# Substitutions in a minibinder against DNA distortion polypeptide 3

The starting design was a helical minibinder of 94 residues, modelled against the bacterial protein DNA distortion polypeptide 3. The target sequence may represent just one domain of that protein.

Target sequence: MSYRLIDFLNSDDAMLFTILAKNLKEKYACVCKVRLSEFLYSTQQEGSKEFYDEFQTVNLITVPFAIFDVTTGKLSATVFFNKNGFDGKGLLEAKGILCIGISDYKDVLISEDLAIFMV

Starting binder: NELIETLTARVNAADTTEQIGVVAKEVSREVGEAAGRRAGPANAFIANVLIRRAASELRELRASTGGRAERRAQIEELQRTLLALLRLLELLQQ

In silico complex, binder last:
């Protein structure tokens, strides 16, 4: 088998990540491209077909940008580019997690939804 | 602080290419000067990218031959870029 390196972030992703990494309030941090299964776990019996199906659902969804509270370890919000969408939006919003769509990385600086997380 | 509030009001009130062009140059100058004095490498990079975007958006707006709806959209896009620059200016003054 043969592999080559690929870039983790395209330029828009890198700009958005950089703005967040430098301008979030001290209690928050951002990570990118994390599986939704890091935040959601099936309540079905482990080993059941239902458990396996629910695990696969969340394990195949990528959270583009996750903002978490470093003092509690809890997910506080997600960010995604509107042009890409976010398949986990409905699942996370059902649990009270704000999922914030933006059209351009510069909107991170002026978004009303993000203001409570920003310096 | 008072400067940022004044420039923000002027950005939001700009209706014409000439009006937004004047405030765009002033905003870009203020951010560029602040970034030169106080910015770390990441915020200086962000400032320079956004200043160049504002300049490009202004050039496109001045060259526009489109209708009223297209011109309004271009002004609104430049307004968002300038508001982002003013937010960055606020962060650089902290």
């Amino acid at each position: 088998m043969s592999y080559r390196l690929i870039d983790f972030l395209n330029s828009d992703d890198a700009m958005l990540f950089t703005i967040l990494a430098k301008n979030l309030k001290e209690k928050y941090a951002c990570v990118c491209k994390v599986r939704l299964s890091e935040f959601l776990y099936s309540t079905q019996q482990e080993g059941s077909k239902e458990f396996y199906d629910e695990f696969q659902t969340v394990n195949l969804i990528t959270v583009p940008f996750a903002i978490f509270d470093v003092t509690t370890g809890k997910l506080s919000a997600t960010v995604f580019f509107n042009k890409n969408g976010f398949d986990g939006k409905g699942l996370l919003e059902a649990k009270g997690i704000l999922c914030i769509g933006i059209s351009d990385y510069k909107d991170v600086l002026i978004s009303e939804d993000l203001a409570i997380f920003m310096v | 602080n008072e400067l940022i509030e004044t420039l923000t009001a002027r950005v939001n009130a700009a209706d014409t290419t000439e009006q937004i062009g004047v405030v765009a140059k002033e905003v870009s100058r203020e951010v560029g000067e602040a970034a030169g004095r106080r910015a770390g490498p990441a915020n200086a990079f962000i400032a320079n990218v956004l200043i160049r975007r504002a300049a490009s958006e202004l050039r496109e707006l001045r060259a526009s031959t489109g209708g009223r709806a297209e011109r309004r959209a271009q002004i609104e896009e430049l307004q968002r870029t300038l508001l982002a620059l003013l937010r960055l200016l606020e962060l650089l003054q902290q």

All structures and binding outcomes here were computed, and none was tested by experiment.

The binder lay against a mostly helical surface, using its third and fourth helices. From helix 3, A42 touched target K22, F45 and V49 touched target M15, I46 rested on target T18 and I19, and R53 reached target D104 and Y105. From helix 4, E77 and T81 met target K106, while R80, A84, R87 and L91 ran across target I110, L109, V119 and N23. This design was the first running best.

## Step 1: R80Y+A84D

In binder helix 4, R80 lay against target I110, close to the like charge of target K106, and A84 rested on target L109. The R80Y+A84D variant was predicted to be a much weaker binder than the running best.

It could not be placed reliably on the target, so its contacts were unknown. A carboxylate pressed against a leucine is usually costly, although the bulky tyrosine may also have contributed.

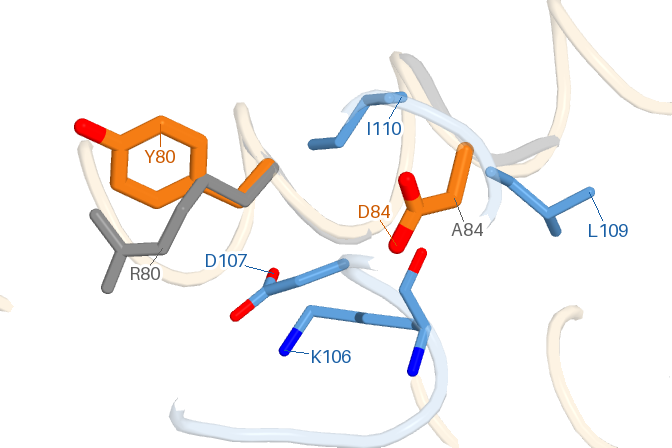
A84D and R80Y, overlaid on the earlier pose, with old side chains in gray, new ones in orange, and target K106, D107, L109 and I110 in blue. Throughout, dashed lines are the polar contacts of just the one model drawn; the text counts only contacts that most of the models share.

## Step 2: I46M+R53K

In binder helix 3, I46 touched target T18 and I19. Binder R53 formed a salt bridge with target D104 and both leaned on and hydrogen-bonded to target Y105. Given I46M+R53K, predicted binding dropped sharply.

No dependable bound arrangement emerged. Both substitutions look conservative, but methionine lacks isoleucine's branched shape and lysine lacks arginine's flat guanidinium group. Either difference could have mattered.

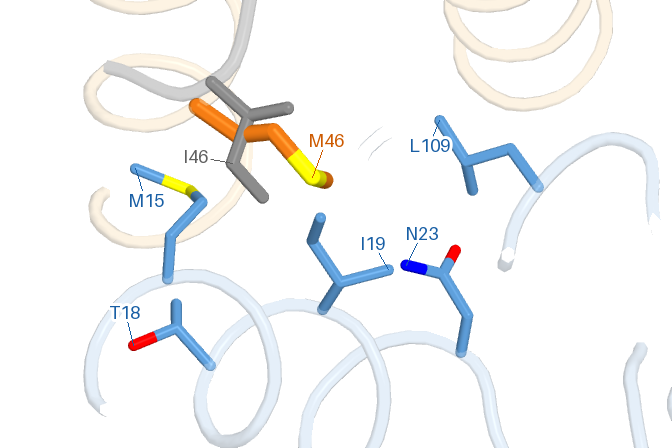
I46M beside target M15, T18, I19, N23 and L109.

## Step 3: T16D+R53D

Binder T16 sat in a loop with no lasting target contact, while R53 engaged target D104 and Y105 near the positive K106. With T16D+R53D in place, the binder appeared in the model to underperform the running best.

D53 kept a hydrogen bond to target Y105 but lost its packing there and the bridge to D104. Elsewhere, binder L50 settled against target Y105 and K106, and binder E57 paired with K106. These gains probably did not replace what the arginine had supplied, though an effect of D16 could not be excluded.

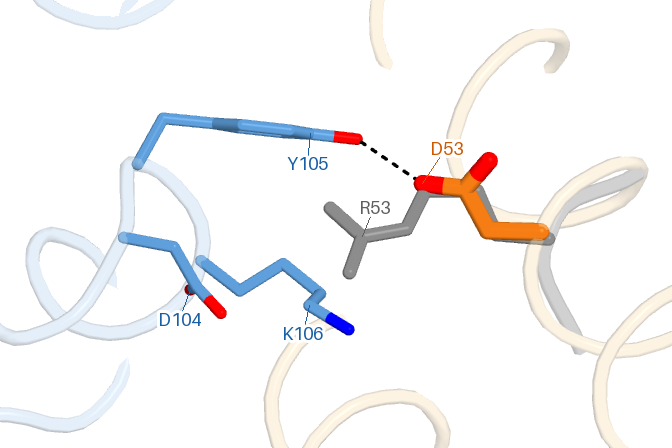
R53D beside target D104, Y105 and K106.

## Step 4: F45L+R53K

In helix 3, the ring of binder F45 rested on target M15, and R53 spanned target D104 and Y105. The F45L+R53K variant was computed to bind more weakly than the running best.

L45 made no persistent contact. K53 kept the salt bridge to target D104 and lay against K106, but no longer engaged Y105. Preserving the charge was therefore not enough in this pair, plausibly because less of target M15 and Y105 was covered.

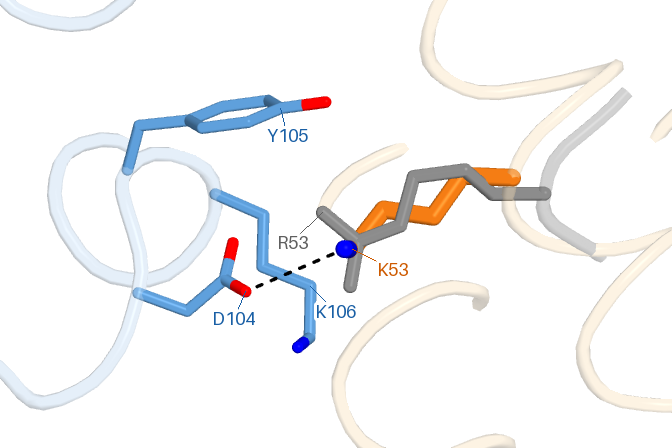
R53K beside target D104, Y105 and K106.

## Step 5: I46Q+A84V

This step changed both contacting helices, at binder I46, over target T18 and I19, and binder A84, over target L109. Modelled binding fell steeply with I46Q+A84V.

The variant's position on the target was uncertain. Glutamine may have brought a polar amide into a largely nonpolar contact, and valine may have crowded a space that suited alanine.

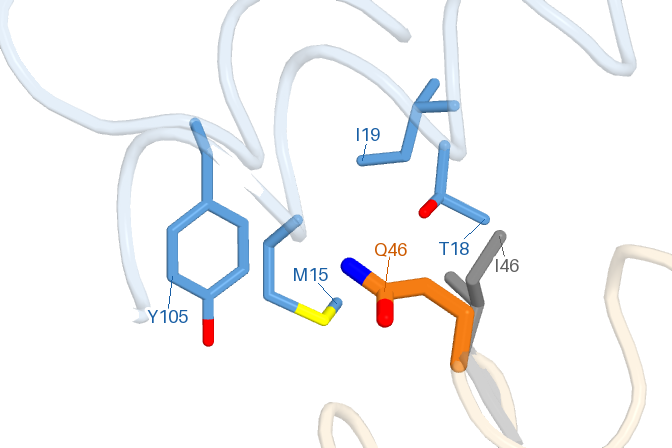
I46Q, overlaid on the earlier pose, with target M15, T18, I19 and Y105.

## Step 6: I46T+E77L

Binder I46 contacted target T18 and I19. Binder E77, in helix 4, formed a salt bridge with target K106 while lying near the negative D104. With I46T+E77L in place, the binder was predicted to fall far short of the running best.

There was no trustworthy complex to inspect. Threonine is branched like isoleucine but smaller and more polar, and leucine cannot pair with a lysine's charge, so both helices may have lost some grip.

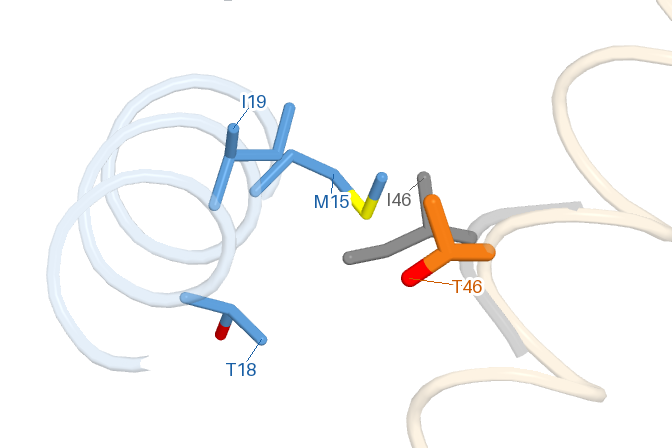
I46T, overlaid on the earlier pose, with target M15, T18 and I19.

## Step 7: R87Q+L91Y

Toward the end of binder helix 4, R87 lay on target L109 and hydrogen-bonded to the backbone of V119. Binder L91 touched target N23 and V119. The R87Q+L91Y variant was a far weaker binder than the running best in the prediction.

Its contacts could not be assigned. The shorter glutamine might not have reached the target backbone, and tyrosine might have been too large for the leucine's place.

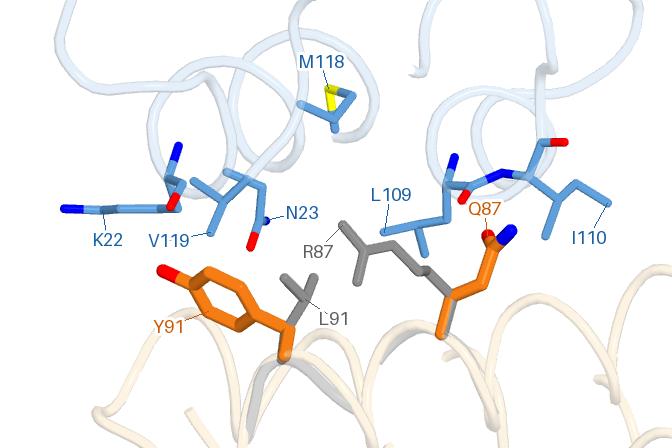
R87Q and L91Y, overlaid on the earlier pose, with target K22, N23, L109, I110, M118 and V119.

## Step 8: F45N+R87Y

Binder F45 covered target M15, and binder R87 linked target L109 and V119. Given F45N+R87Y, computed binding dropped by a wide margin.

The model settled on no clear placement. Asparagine offers a methionine little nonpolar surface, and a rigid tyrosine cannot easily copy arginine's flexible reach, so either could have been responsible.

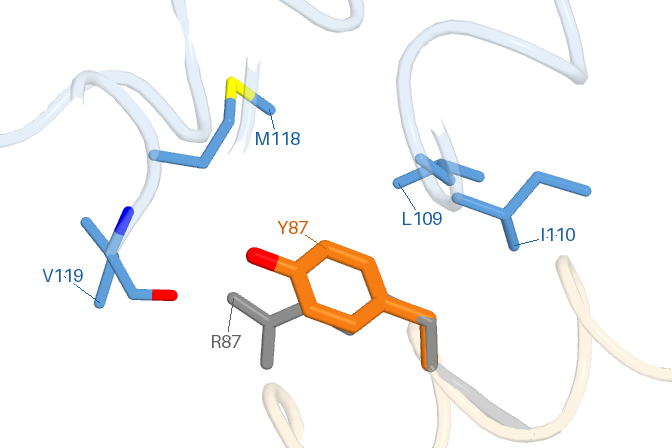
R87Y, overlaid on the earlier pose, with target L109, I110, M118 and V119.

## Step 9: R80I+L91Q

In helix 4, binder R80 rested on target I110 near K106, and binder L91 met target N23 and V119. With R80I+L91Q in place, the binder was expected to underperform the running best.

I80 touched target K106 instead of I110, and Q91 exchanged the leucine's packing for a hydrogen bond to the target V119 backbone. Target K106 gained contacts with binder R53, E57 and E77 but lost its packing with T81. The lost nonpolar contact with target I110 and V119 may have outweighed the relief from charge repulsion.

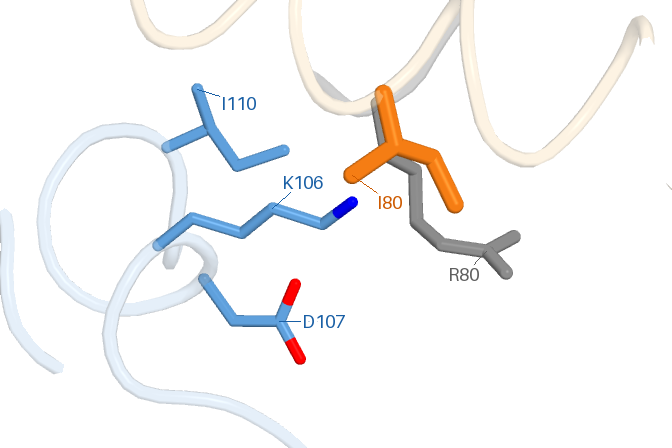
R80I beside target K106, D107 and I110.

## Step 10: R80E+L91S

The same binder positions changed again, R80 beside target K106 and I110, and L91 beside target N23 and V119. The R80E+L91S variant was predicted to bind much more weakly than the running best.

No reliable binding mode was found. Glutamate near a lysine looks attractive, but the target's negative D107 was also nearby, and serine would have removed most of the nonpolar bulk at position 91.

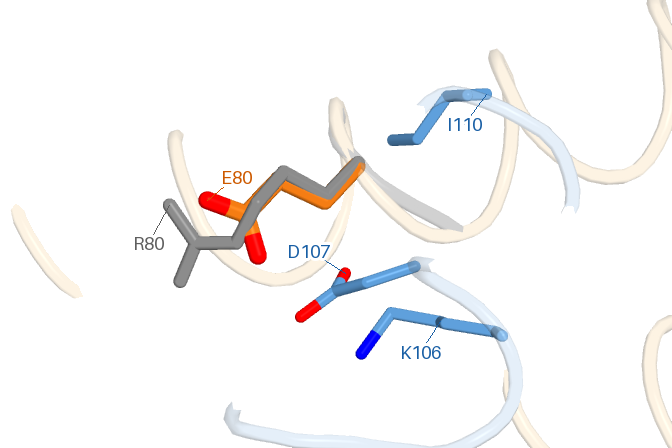
R80E, overlaid on the earlier pose, with target K106, D107 and I110.

## Step 11: N43L+F45N

In helix 3, binder N43 only grazed target K22 and N23, while F45 lay on target M15. Given N43L+F45N, modelled binding dropped heavily.

The interface was too uncertain to read. Every variant lacking F45 had fared worse, which suggested that the ring mattered, although each had carried a second substitution.

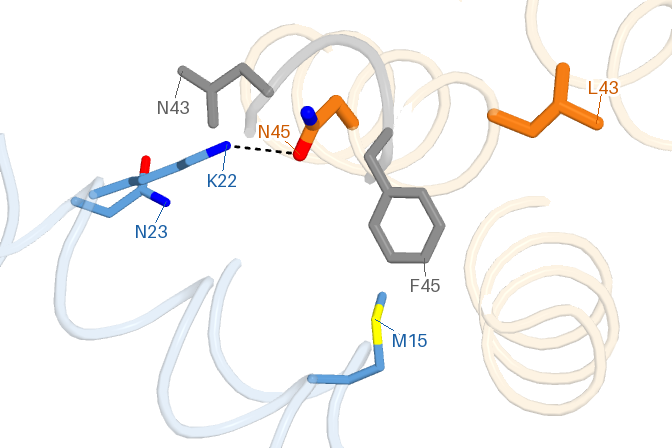
F45N and N43L beside target M15, K22 and N23.

## Step 12: E77D+L92I

In helix 4, binder E77 paired with target K106 but sat near the like charge of D104. Binder L92 had no regular target contact. With E77D+L92I in place, the binder was predicted to outbind the running best, and both substitutions were carried forward.

D77 kept the salt bridge, added a backbone hydrogen bond with target K106, and was no longer close to D104. Binder E57 also paired with K106, and binder T81 switched from packing against it to hydrogen bonding. The shorter acid plausibly held the lysine with less repulsion, but its effect was not separated from that of L92I.

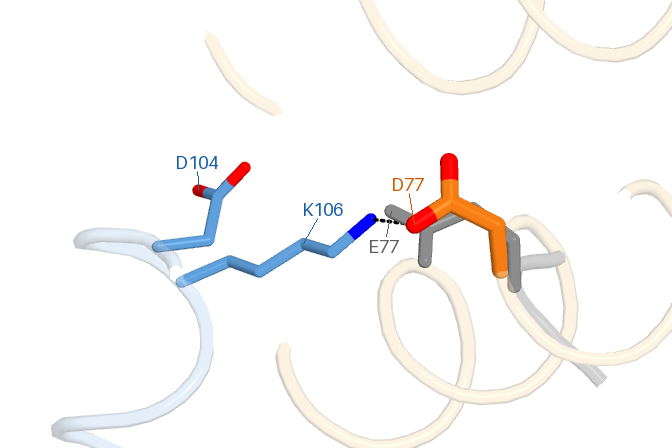
E77D beside target D104 and K106.

## Step 13: A84I+R87F

In the new running best, binder A84 touched target K106 and L109, and R87 still engaged target L109 and the V119 backbone. The A84I+R87F variant was computed to be a far weaker binder.

It had no well-defined position on the target. Isoleucine may have overfilled the alanine's space, and phenylalanine's side chain cannot donate a hydrogen bond. Greater hydrophobicity alone apparently did not suit this patch.

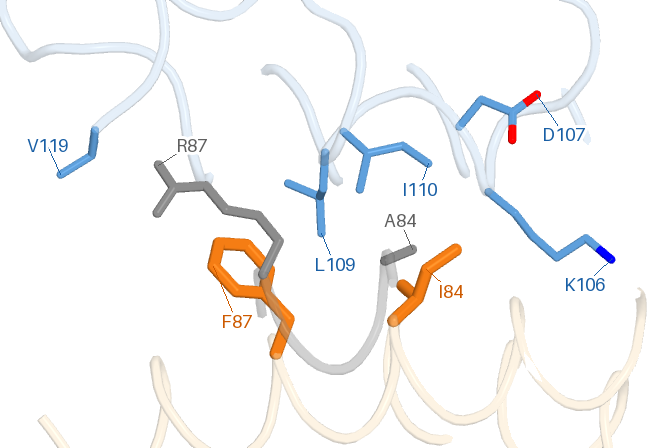
R87F and A84I beside target K106, D107, L109, I110 and V119.

## Step 14: N43R+L91I

Binder N43, in helix 3, now hydrogen-bonded to target N23, and binder L91, in helix 4, touched target N23 and V119. Given N43R+L91I, predicted binding rose greatly, and this variant became the running best.

R43 kept a hydrogen bond to target N23 and added one to the K22 backbone. I91 stayed on target V119 but left N23, and binder R53 gained packing against target K106. Arginine's reach probably secured this polar site while isoleucine preserved a nonpolar contact, though the gain could only be credited to the pair.

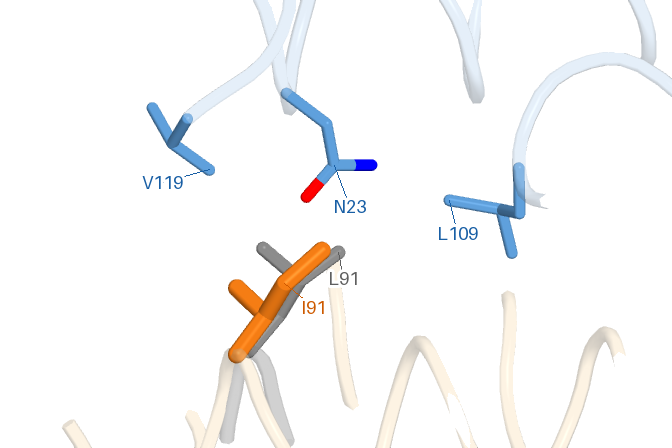
L91I beside target N23, L109 and V119.

## Step 15: S28I+R68E

Neither binder S28, in helix 2, nor R68, in helix 4, was in sustained contact with the target. With S28I+R68E in place, the binder was predicted to trail the running best by a long way.

No credible placement resulted, and the contacts did not explain the loss. An effect on the binder's own fold was one possibility.

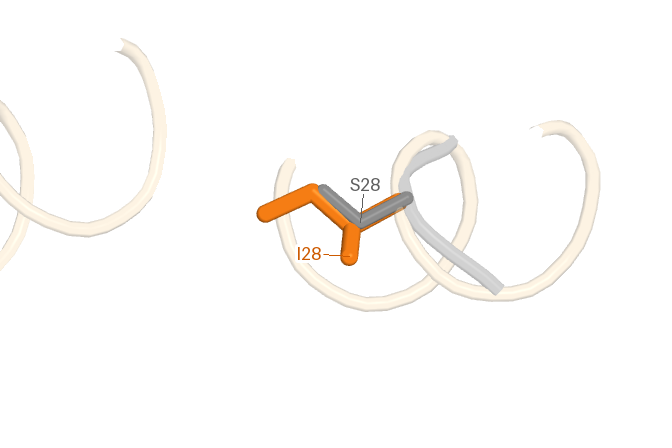
S28I, overlaid on the earlier pose, with no target residue near enough to draw.

## Step 16: E57W+R87Y

Binder E57, in helix 3, formed a salt bridge with target K106, and R87 met target L109 and V119. The E57W+R87Y variant was modelled as a much weaker binder than the running best.

Its bound geometry remained unresolved. Tryptophan could not have kept the salt bridge, and tyrosine may have disrupted the hydrogen bond to the target backbone.

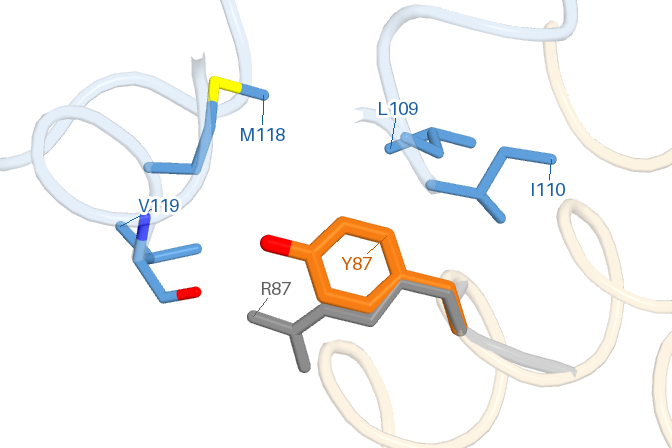
R87Y, overlaid on the earlier pose, with target L109, I110, M118 and V119.

## The final design

The best design overall came from step 14 and carried N43R+E77D+L91I+L92I. It was predicted to bind far better than the starting design, with a confidently modelled interface.

Final binder: NELIETLTARVNAADTTEQIGVVAKEVSREVGEAAGRRAGPARAFIANVLIRRAASELRELRASTGGRAERRAQIEDLQRTLLALLRLLEIIQQ

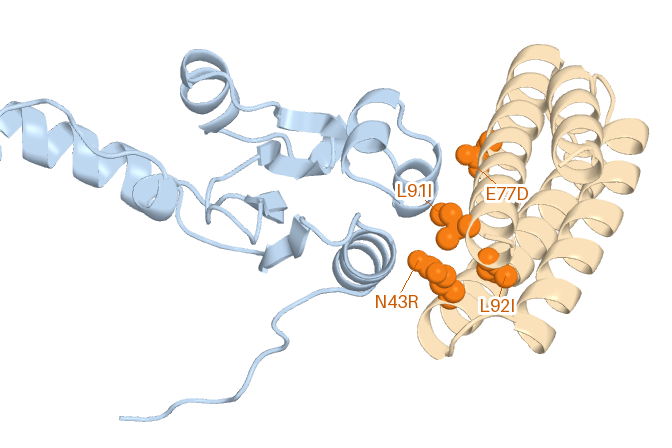
The whole final complex, with the target in pale blue, the binder in pale orange, and side chains that differ from the start as orange spheres.

## What this target wants from a binder

Because substitutions always came in pairs, preferences at single positions remained inferences. On binder helix 3, the predictions favored nonpolar cover for target M15, T18 and I19: an aromatic F45 with the branched I46 and V49. They favored arginine on either side, at 43 for hydrogen bonds to target K22 and N23, and at 53 to engage both target D104 and Y105.

Around target K106, the favored arrangement was a short acid at binder position 77, supported by E57 and the hydroxyl of T81. The E57 bridge was not sufficient alone, since it also appeared in variants predicted to bind more weakly. Further along helix 4, the predictions favored R80 against target I110 and D107, a small A84 against target L109, R87 reaching the target V119 backbone, and a medium aliphatic side chain at 91.

The predictions argued against polar replacements at binder positions 45, 46 and 91, bulk or charge at 84, and giving up the arginines at 53, 80 and 87. Neither a conservative-looking substitution nor a position outside the interface could be assumed harmless.